The target is the ribosomal silencing factor RsfS from a Planctomycetota bacterium.

Target sequence: MPDETPEPRRLNCSSRQLALYAAARMLDKGGEDVAVLALVPGTRIFDYIVLASGRSERQTTTLAAEVYHFCKRHQIPHRPVEGAQGWRVVDCFDVVVHAFTEEQRAYYDLDHLWSDAETLDLARELPLLPPVDDDEDTAG

Starting nanobody, numbered sequentially along its chain: EVQLVESGGGLVQAGGSLRLFCAASGFTLGNRAVAWLRQAPGKRREWVALIIGEGIAYYADSVKDRFTISRDNAKNTVSLQMNSLKPEDTAIYFCARNSKDIGLLWGQGTQVTVSS

Backbone model:
Amino acid sequence: MPDETPEPRRLNCSSRQLALYAAARMLDKGGEDVAVLALVPGTRIFDYIVLASGRSERQTTTLAAEVYHFCKRHQIPHRPVEGAQGWRVVDCFDVVVHAFTEEQRAYYDLDHLWSDAETLDLARELPLLPPVDDDEDTAG
Amino acid sequence: EVQLVESGGGLVQAGGSLRLFCAASGFTLGNRAVAWLRQAPGKRREWVALIIGEGIAYYADSVKDRFTISRDNAKNTVSLQMNSLKPEDTAIYFCARNSKDIGLLWGQGTQVTVSS
């Protein structure tokens, strides 16, 4: 009957923190040219877009899976992974994560669509993220 | 010669519908990202809808469930179906694409006016 009693704990993070966690996870899995863009406030379609390149189609799948499993483990709302060969999308509603091969990233060119977005300084912001308890991190 | 041209705007009563079209000439849209934006008098330009790939679409909260973005690659167009229009939807509507090779492309826009 209730498999969720008591109510499962979920990660309490802002959309900005979620975008940064996703970026960190993809960097840890070898993602390249990882960027987080904050869209201008107002009527907007989502708050943050996270972009990363994988060296191969298989790595793009790995990058997206890492973010998907992070969301699932921490009960962050998300949709199933979408996309096409060499391009994967994890839609976390306020944060949308894209992993591409370099060829597909150039083809879709989402980087430049957001010319008025703030690009987050990952070198400054990632070290400030609160640590997240993850059972697989302790397997060392 | 490379350009986007918006069409389909006009005057419509509240509750009505319009379909906007974004036609590319001088280049092929393909499955590249294309956005619709709008700007009302005295307000900032705002994002309305985005289509990526064959049909992955995103919408501003204010238009969700009323507007539908779609693409027709055979006609090299992207369209915006706008239903249940409100006076607040009155604006000039632009389609936009930005790419490293071509730069930022906007059409001249098409006016949508929704009367009460």

None of these binders has been made or tested, and all structures and binding effects are computed predictions.

Problem: Tyr58, in the binder's CDR2, rests against the target's Phe46 and Val96. What does Y58F do?

Solution: The variant is predicted to bind much more tightly and becomes the incumbent. Phe58 keeps both partners, and binder Leu50 gains contact with the target's Leu113. This greasy patch probably suits a ring with no polar hydroxyl to bury.

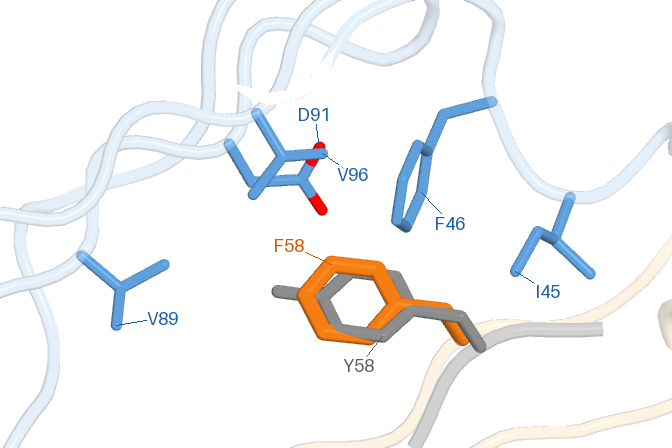
Y58F is shown near the target's Phe46 and Val96, with the old side chain gray, the new one orange and target residues blue. Only one of the repeated predictions is pictured each time, with dashes for its possible hydrogen bonds; a bond that most other predictions lack is treated as absent in the text.

Problem: In the binder's CDR2, Ile52 meets the target's Trp87, Tyr108 and Leu110, and Ile56 meets Glu82 and Trp87. In CDR3, Asn98 hydrogen-bonds to target Asp109 and touches Leu113, while Lys100 has no steady partner. How does I52V+I56Y+N98H+K100P compare?

Solution: It scores far below the incumbent, and no reliable complex emerges. Larger rings at 56 and 98 may fit poorly, or proline may distort CDR3, but the effects cannot be separated.

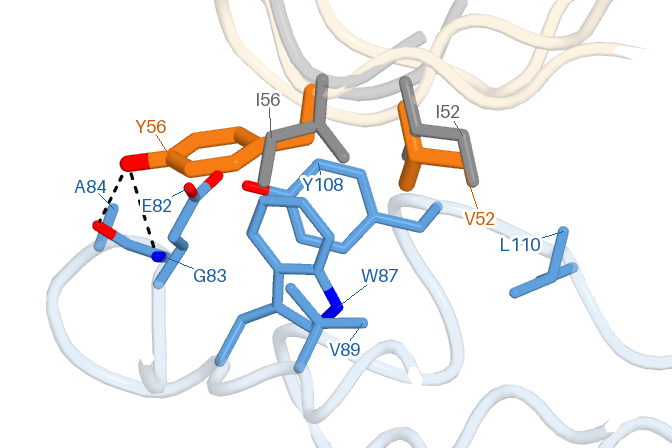
I56Y and I52V appear with the target's Glu82, Trp87, Tyr108 and Leu110.

Problem: Gly53, in the binder's CDR2, only grazes the target's Trp87 and Tyr108. What follows from G53K?

Solution: Predicted binding is much weaker, with no trustworthy placement on the target. There is probably too little room beside these aromatic rings for a long side chain, and the loop may also need glycine's flexibility.

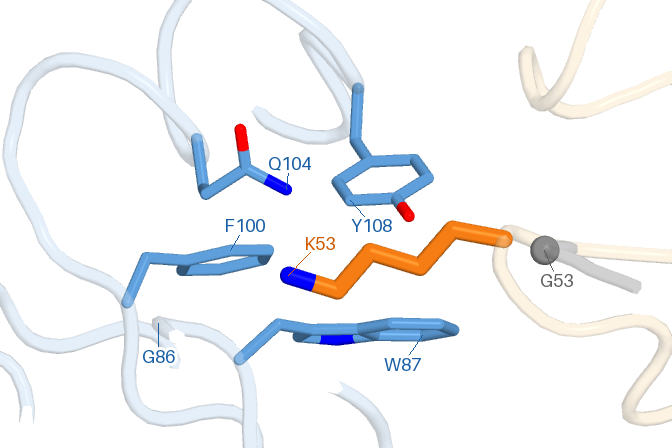
G53K is laid onto the incumbent's pose, near the target's Trp87 and Tyr108.

Problem: Binder Ile52 nestles among the target's Trp87, Tyr108 and Leu110. What happens with I52V alone?

Solution: This variant is predicted to bind more weakly. Val52 keeps the same partners, and binder Asn31 and Ala33 gain packing on target Tyr107 and Leu110, respectively. However, binder Leu50 loses target Leu113, and Asn98 loses its hydrogen bond to the backbone of target Asp109. Valine, one carbon smaller, may fill the site less well and shift the binder.

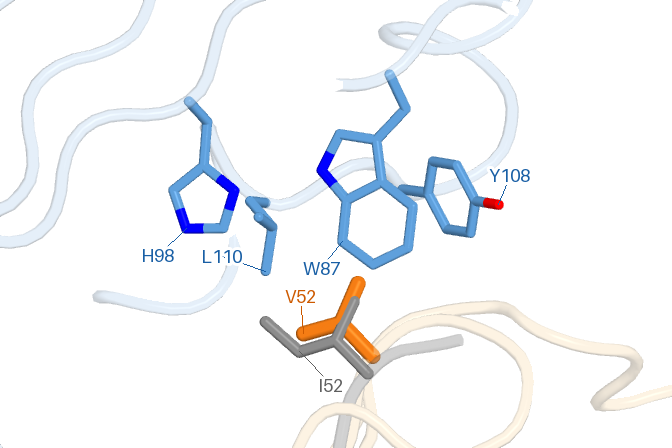
I52V is shown among the target's Trp87, Tyr108 and Leu110.

Problem: In the binder's CDR1, Leu29 skims the target's Tyr107 and Arg32 leans on it. Binder Leu50 covers target Ile45, Leu113 and Trp114, and Asn98 bonds to Asp109. Where does L29F+R32K+L50G+N98D land?

Solution: It lands far below the incumbent, without a credible docked structure. Glycine removes a hydrophobic side chain from the interface, and aspartate puts a negative charge beside target Asp109. Either could be costly, though neither is tested alone.

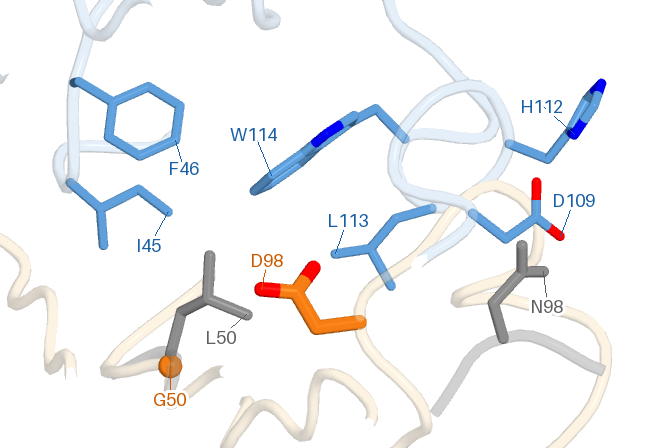
N98D and L50G are overlaid on the incumbent's pose, with the target's Ile45, Asp109, Leu113 and Trp114.

Problem: Binder Ile56 lies against the target's Glu82 and Trp87. What is the effect of I56D?

Solution: The variant is expected to bind much more weakly, and its position on the target is uncertain. Aspartate likely gives up nonpolar packing on Trp87 while repelling Glu82.

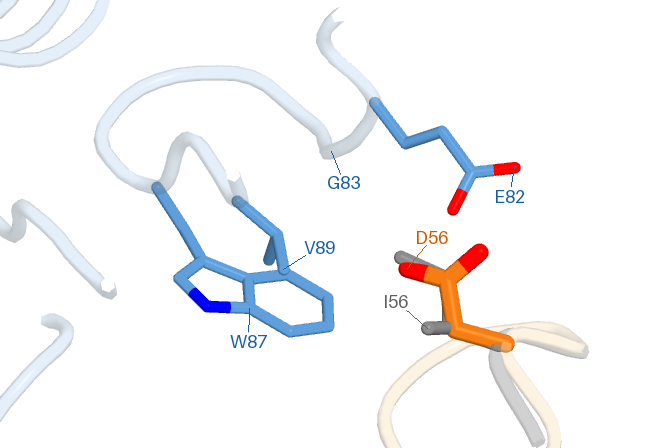
I56D is placed on the incumbent's pose, beside the target's Glu82 and Trp87.

Problem: Binder Gly30 brushes the target's Tyr107, and Arg32 rests on it. Ile52 contacts target Trp87, Tyr108 and Leu110, while Phe58 contacts Phe46 and Val96. How does G30A+R32F+I52F+F58L fare?

Solution: No dependable complex is found, and the variant scores far below the incumbent. A ring at 52 may crowd its site, and leucine at 58 offers less flat surface, but no single mutation can be blamed.

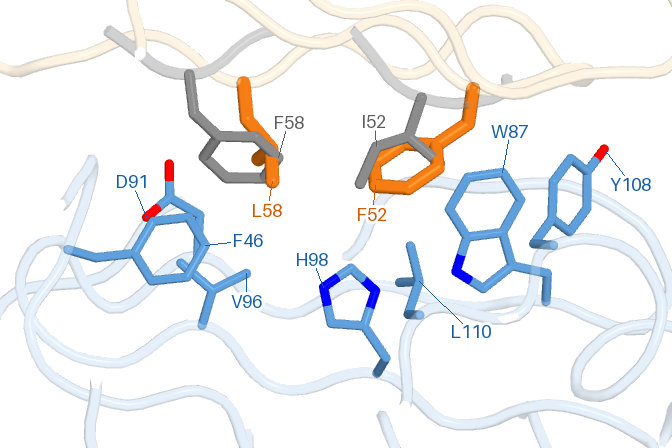
I52F and F58L are drawn with the target's Phe46, Trp87, Val96, Tyr108 and Leu110.

Problem: Binder Asn98 hydrogen-bonds to the backbone and side chain of the target's Asp109 and touches Leu113. What does N98S change?

Solution: The variant is predicted to bind more tightly and takes over as the incumbent. Ser98 retains the hydrogen bonds and the Leu113 contact and also packs against Asp109, while binder Leu104 now reaches Leu113. The shorter polar side chain probably lets CDR3 settle closer.

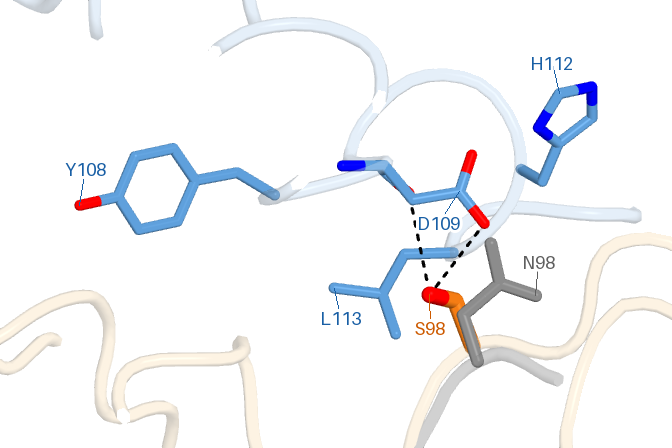
N98S is shown with the target's Asp109, His112 and Leu113.

Problem: Asn31, in the binder's CDR1, uses its backbone to hydrogen-bond to the target's Tyr107. What comes of N31D?

Solution: Predicted binding is about the same, so the incumbent stays. Asp31 keeps that bond and adds hydrogen bonds and packing with target Tyr107 and Tyr108. The cost of stripping water from a charged group may cancel the gain.

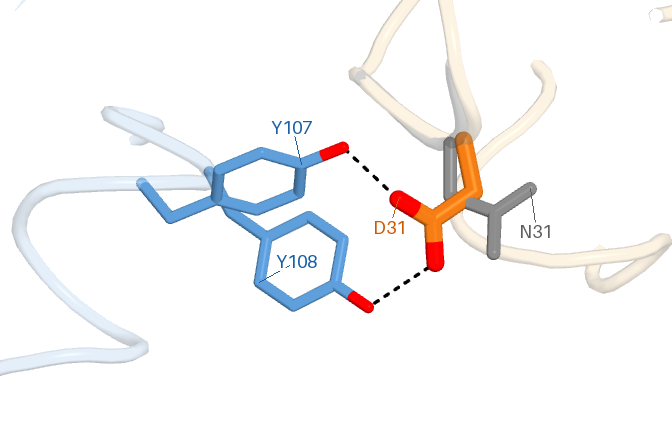
N31D appears beside the target's Tyr107 and Tyr108.

Problem: Binder Arg32 touches the target's Tyr107, Ile56 touches Glu82 and Trp87, Ser98 bonds to Asp109, and Leu104 meets Leu113. What is the result of R32Y+I56L+S98N+L104R?

Solution: The variant scores far below the incumbent and has no convincing pose. It undoes the favorable serine and puts a charge where leucine met leucine. Both may contribute, although the other mutations could matter too.

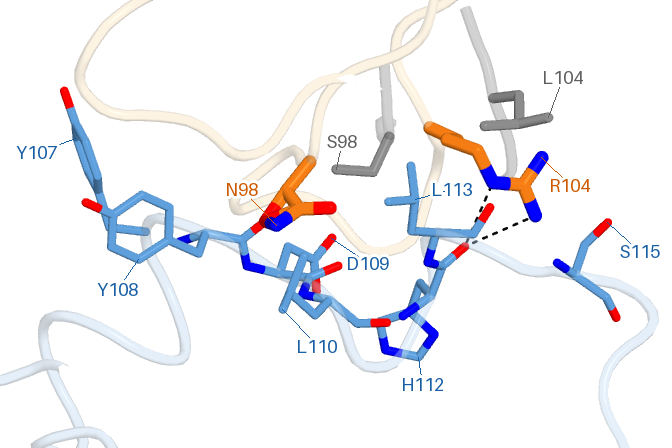
S98N and L104R are shown with the target's Asp109, His112 and Leu113.

Problem: Ile102, in the binder's CDR3, has no lasting contact with the target. How does I102R score?

Solution: It scores roughly level with the incumbent and is not kept. Arg102 finds no steady partner either, probably because it faces solvent. Elsewhere, binder Phe58 loses a contact with target Ile45, at no evident cost.

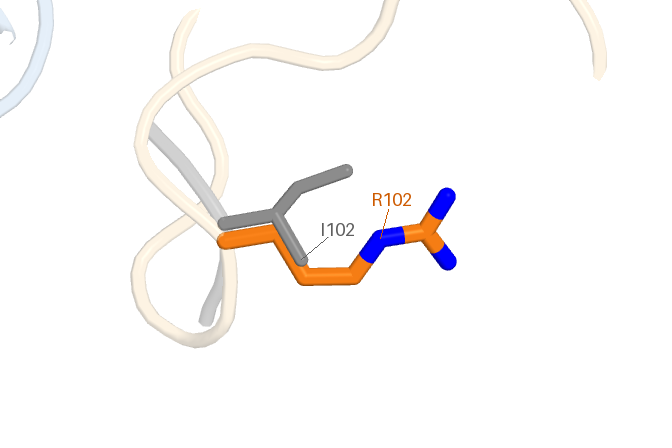
I102R is shown with no target residue close enough to draw.

Problem: Tyr59, in the binder's CDR2, only just reaches the target's Ile45. What does Y59F do?

Solution: Predicted binding is essentially unchanged, and the incumbent remains. Phe59 makes the same glancing contact. Unlike the hydroxyl at neighboring position 58, this one seems too peripheral to matter.

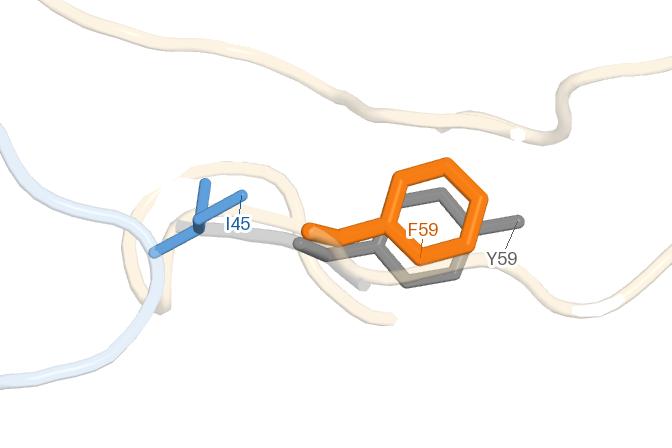
Y59F is drawn near the target's Ile45.

Problem: Binder Gly53 sits at the fringe of the target's Trp87 and Tyr108. What happens with G53Y?

Solution: The variant is predicted to bind much more weakly. Tyr53 packs against target Gly83, Ala84 and Trp87 and hydrogen-bonds to the Ala84 backbone, while binder Asn31 gains target Tyr108. Yet Asn31 and Arg32 lose their hold on target Tyr107, and Leu50 loses Leu113. As with lysine, bulk here probably disturbs the binder's seating, outweighing any new contacts.

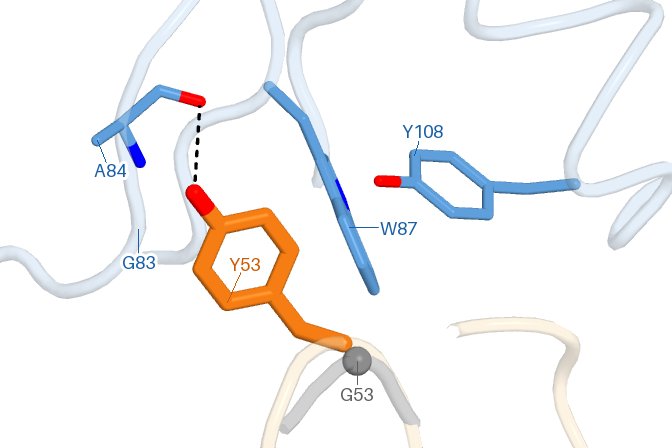
G53Y is shown with the target's Gly83, Ala84, Trp87 and Tyr108.

Problem: Binder Ile56 contacts the target's Glu82 and Trp87, and Arg97 in CDR3 grazes Leu113. Ala57 in CDR2 and Ile102 have no steady partners. How does I56V+A57T+R97K+I102R compare?

Solution: It scores above the incumbent and replaces it, carrying all four mutations forward. Val56 keeps Trp87 but no longer touches Glu82, Lys97 still only grazes Leu113, and Thr57 and Arg102 make no steady contact. The contacts do not explain the gain. I102R alone was neutral, and the other mutations are not isolated.

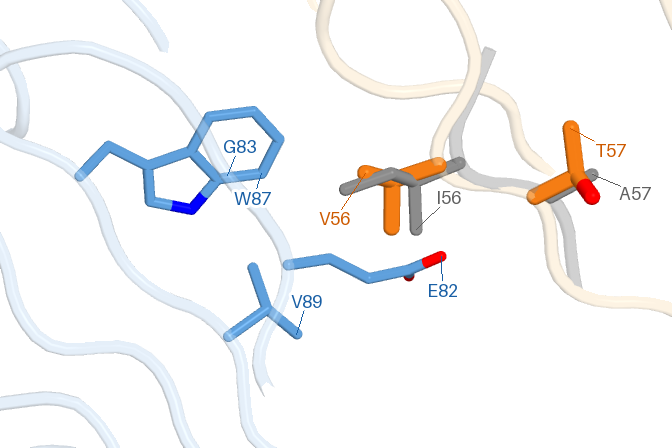
I56V and A57T appear with the target's Glu82, Trp87 and Val89.

Problem: Binder Arg32 lies against the target's Tyr107. What is the effect of R32T?

Solution: The variant scores about the same as the incumbent, which is retained. Thr32 still packs against Tyr107, suggesting that neither arginine's length nor its charge is needed.

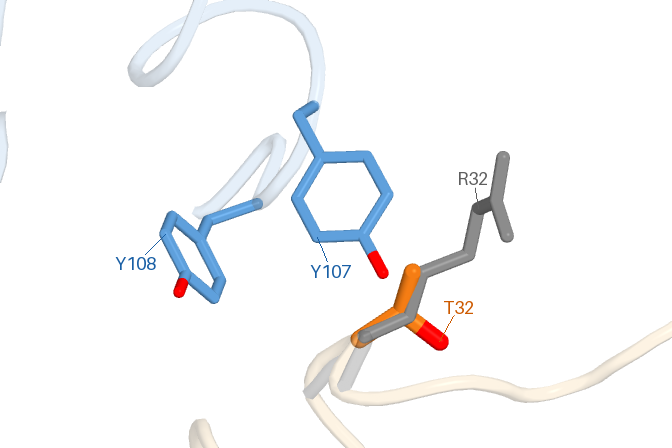
R32T is shown beside the target's Tyr107 and Tyr108.

Problem: Binder Ile52 occupies the space between the target's Trp87, Tyr108 and Leu110. What follows from I52L?

Solution: Binding is predicted to be much weaker, and the complex cannot be modelled reliably. Leucine matches isoleucine in size but branches farther from the backbone. Together with the valine result, this suggests that the site selects for both shape and volume.

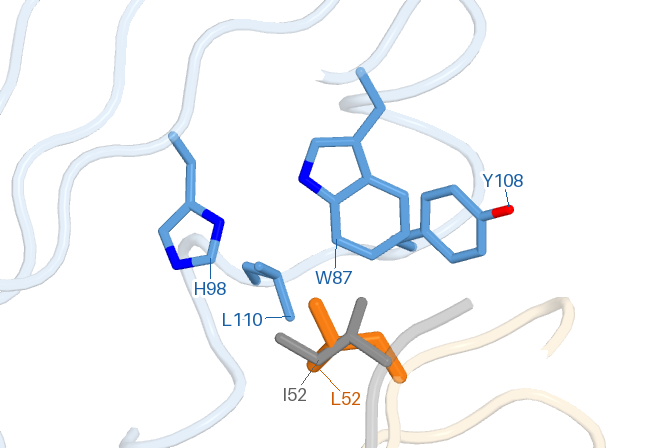
I52L is drawn among the target's Trp87, Tyr108 and Leu110.

Problem: Binder Phe58 now contacts the target's Phe46, Asp91 and Val96. Ala33 in CDR1 lightly touches target Tyr108, Leu110 and Leu113, Tyr59 brushes Ile45, and Gly103 in CDR3 brushes His112. Where does A33S+F58V+Y59L+G103K land?

Solution: The variant falls far below the incumbent, with no well-defined pose. Losing the ring at 58 is a plausible cause, since the earlier variant containing F58L also scored poorly, but both include other mutations.

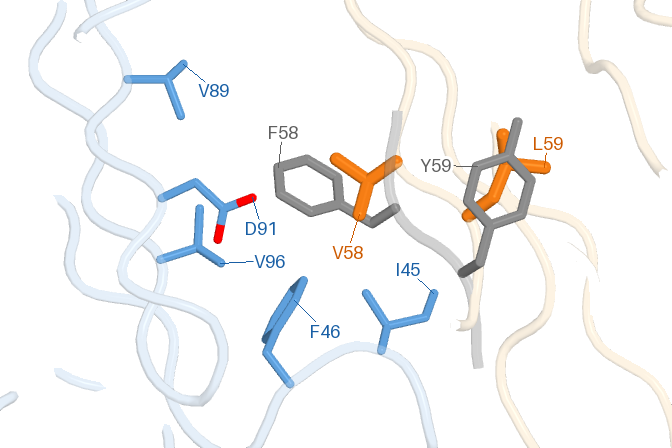
F58V and Y59L are shown with the target's Ile45, Phe46, Asp91 and Val96.

Problem: Binder Arg32 rests on the target's Tyr107. What does R32D do?

Solution: Predicted binding hardly changes, and the incumbent stands. Asp32 only skims Tyr107, but binder Asn31 now packs against it. In the framework, Trp47 and Ala60 gain packing on target Thr43 and Arg44, respectively, while Glu46 loses Thr43. Binder Ser98 loses target His112 and its bond to the Asp109 backbone. These shifts may offset one another, and position 32 appears to tolerate either charge.

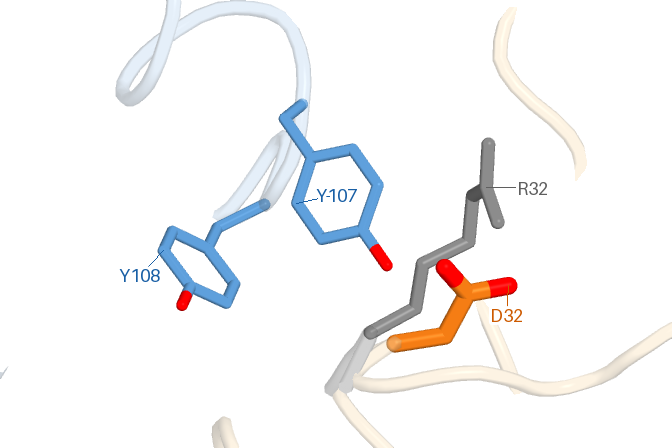
R32D appears next to the target's Tyr107 and Tyr108.

The best design overall carries I56V+A57T+Y58F+R97K+N98S+I102R. It is predicted to bind much more tightly than the starting nanobody, and its interface is modelled with confidence.

Final sequence: EVQLVESGGGLVQAGGSLRLFCAASGFTLGNRAVAWLRQAPGKRREWVALIIGEGVTFYADSVKDRFTISRDNAKNTVSLQMNSLKPEDTAIYFCAKSSKDRGLLWGQGTQVTVSS

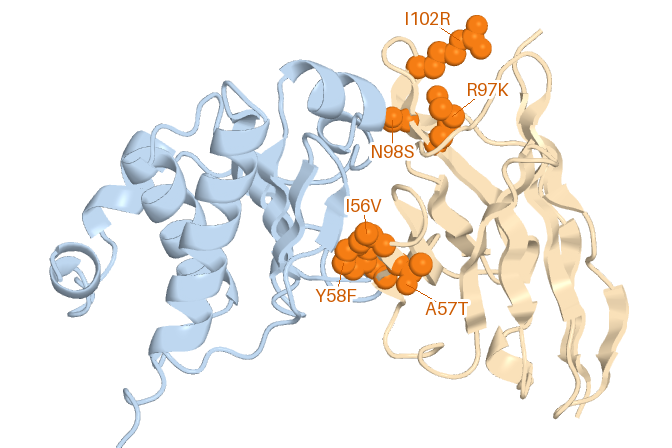
The whole final complex is shown with the target pale blue, the binder pale orange and the side chains that differ from the start as orange spheres.

The predictions favor a closely fitted, largely hydrophobic binding face. Binder position 58 does best with phenylalanine against the target's Phe46 and Val96. Position 52 favors isoleucine among target Trp87, Tyr108 and Leu110, and position 56 suits a branched nonpolar residue, valine or isoleucine, against Trp87. Binder Leu50 covers target Ile45, Phe46 and Trp114, Trp47 meets Leu113 and Trp114, and Leu104 meets Leu113, though none of these is tested by a single mutation.

The favored polar anchor is a small serine at binder position 98, hydrogen-bonded to target Asp109. Backbone hydrogen bonds from binder Asn31 to target Tyr107 and from Trp47 to Thr43 accompany it. Positions 31, 32, 59 and 102 tolerate the single mutations tried, without a predicted gain.

The predictions argue against bulk in place of binder Gly53, a negative charge at 56 beside target Glu82, and even conservative replacement of Ile52. Additional contacts are no guarantee of tighter predicted binding, especially when they come at the expense of existing ones.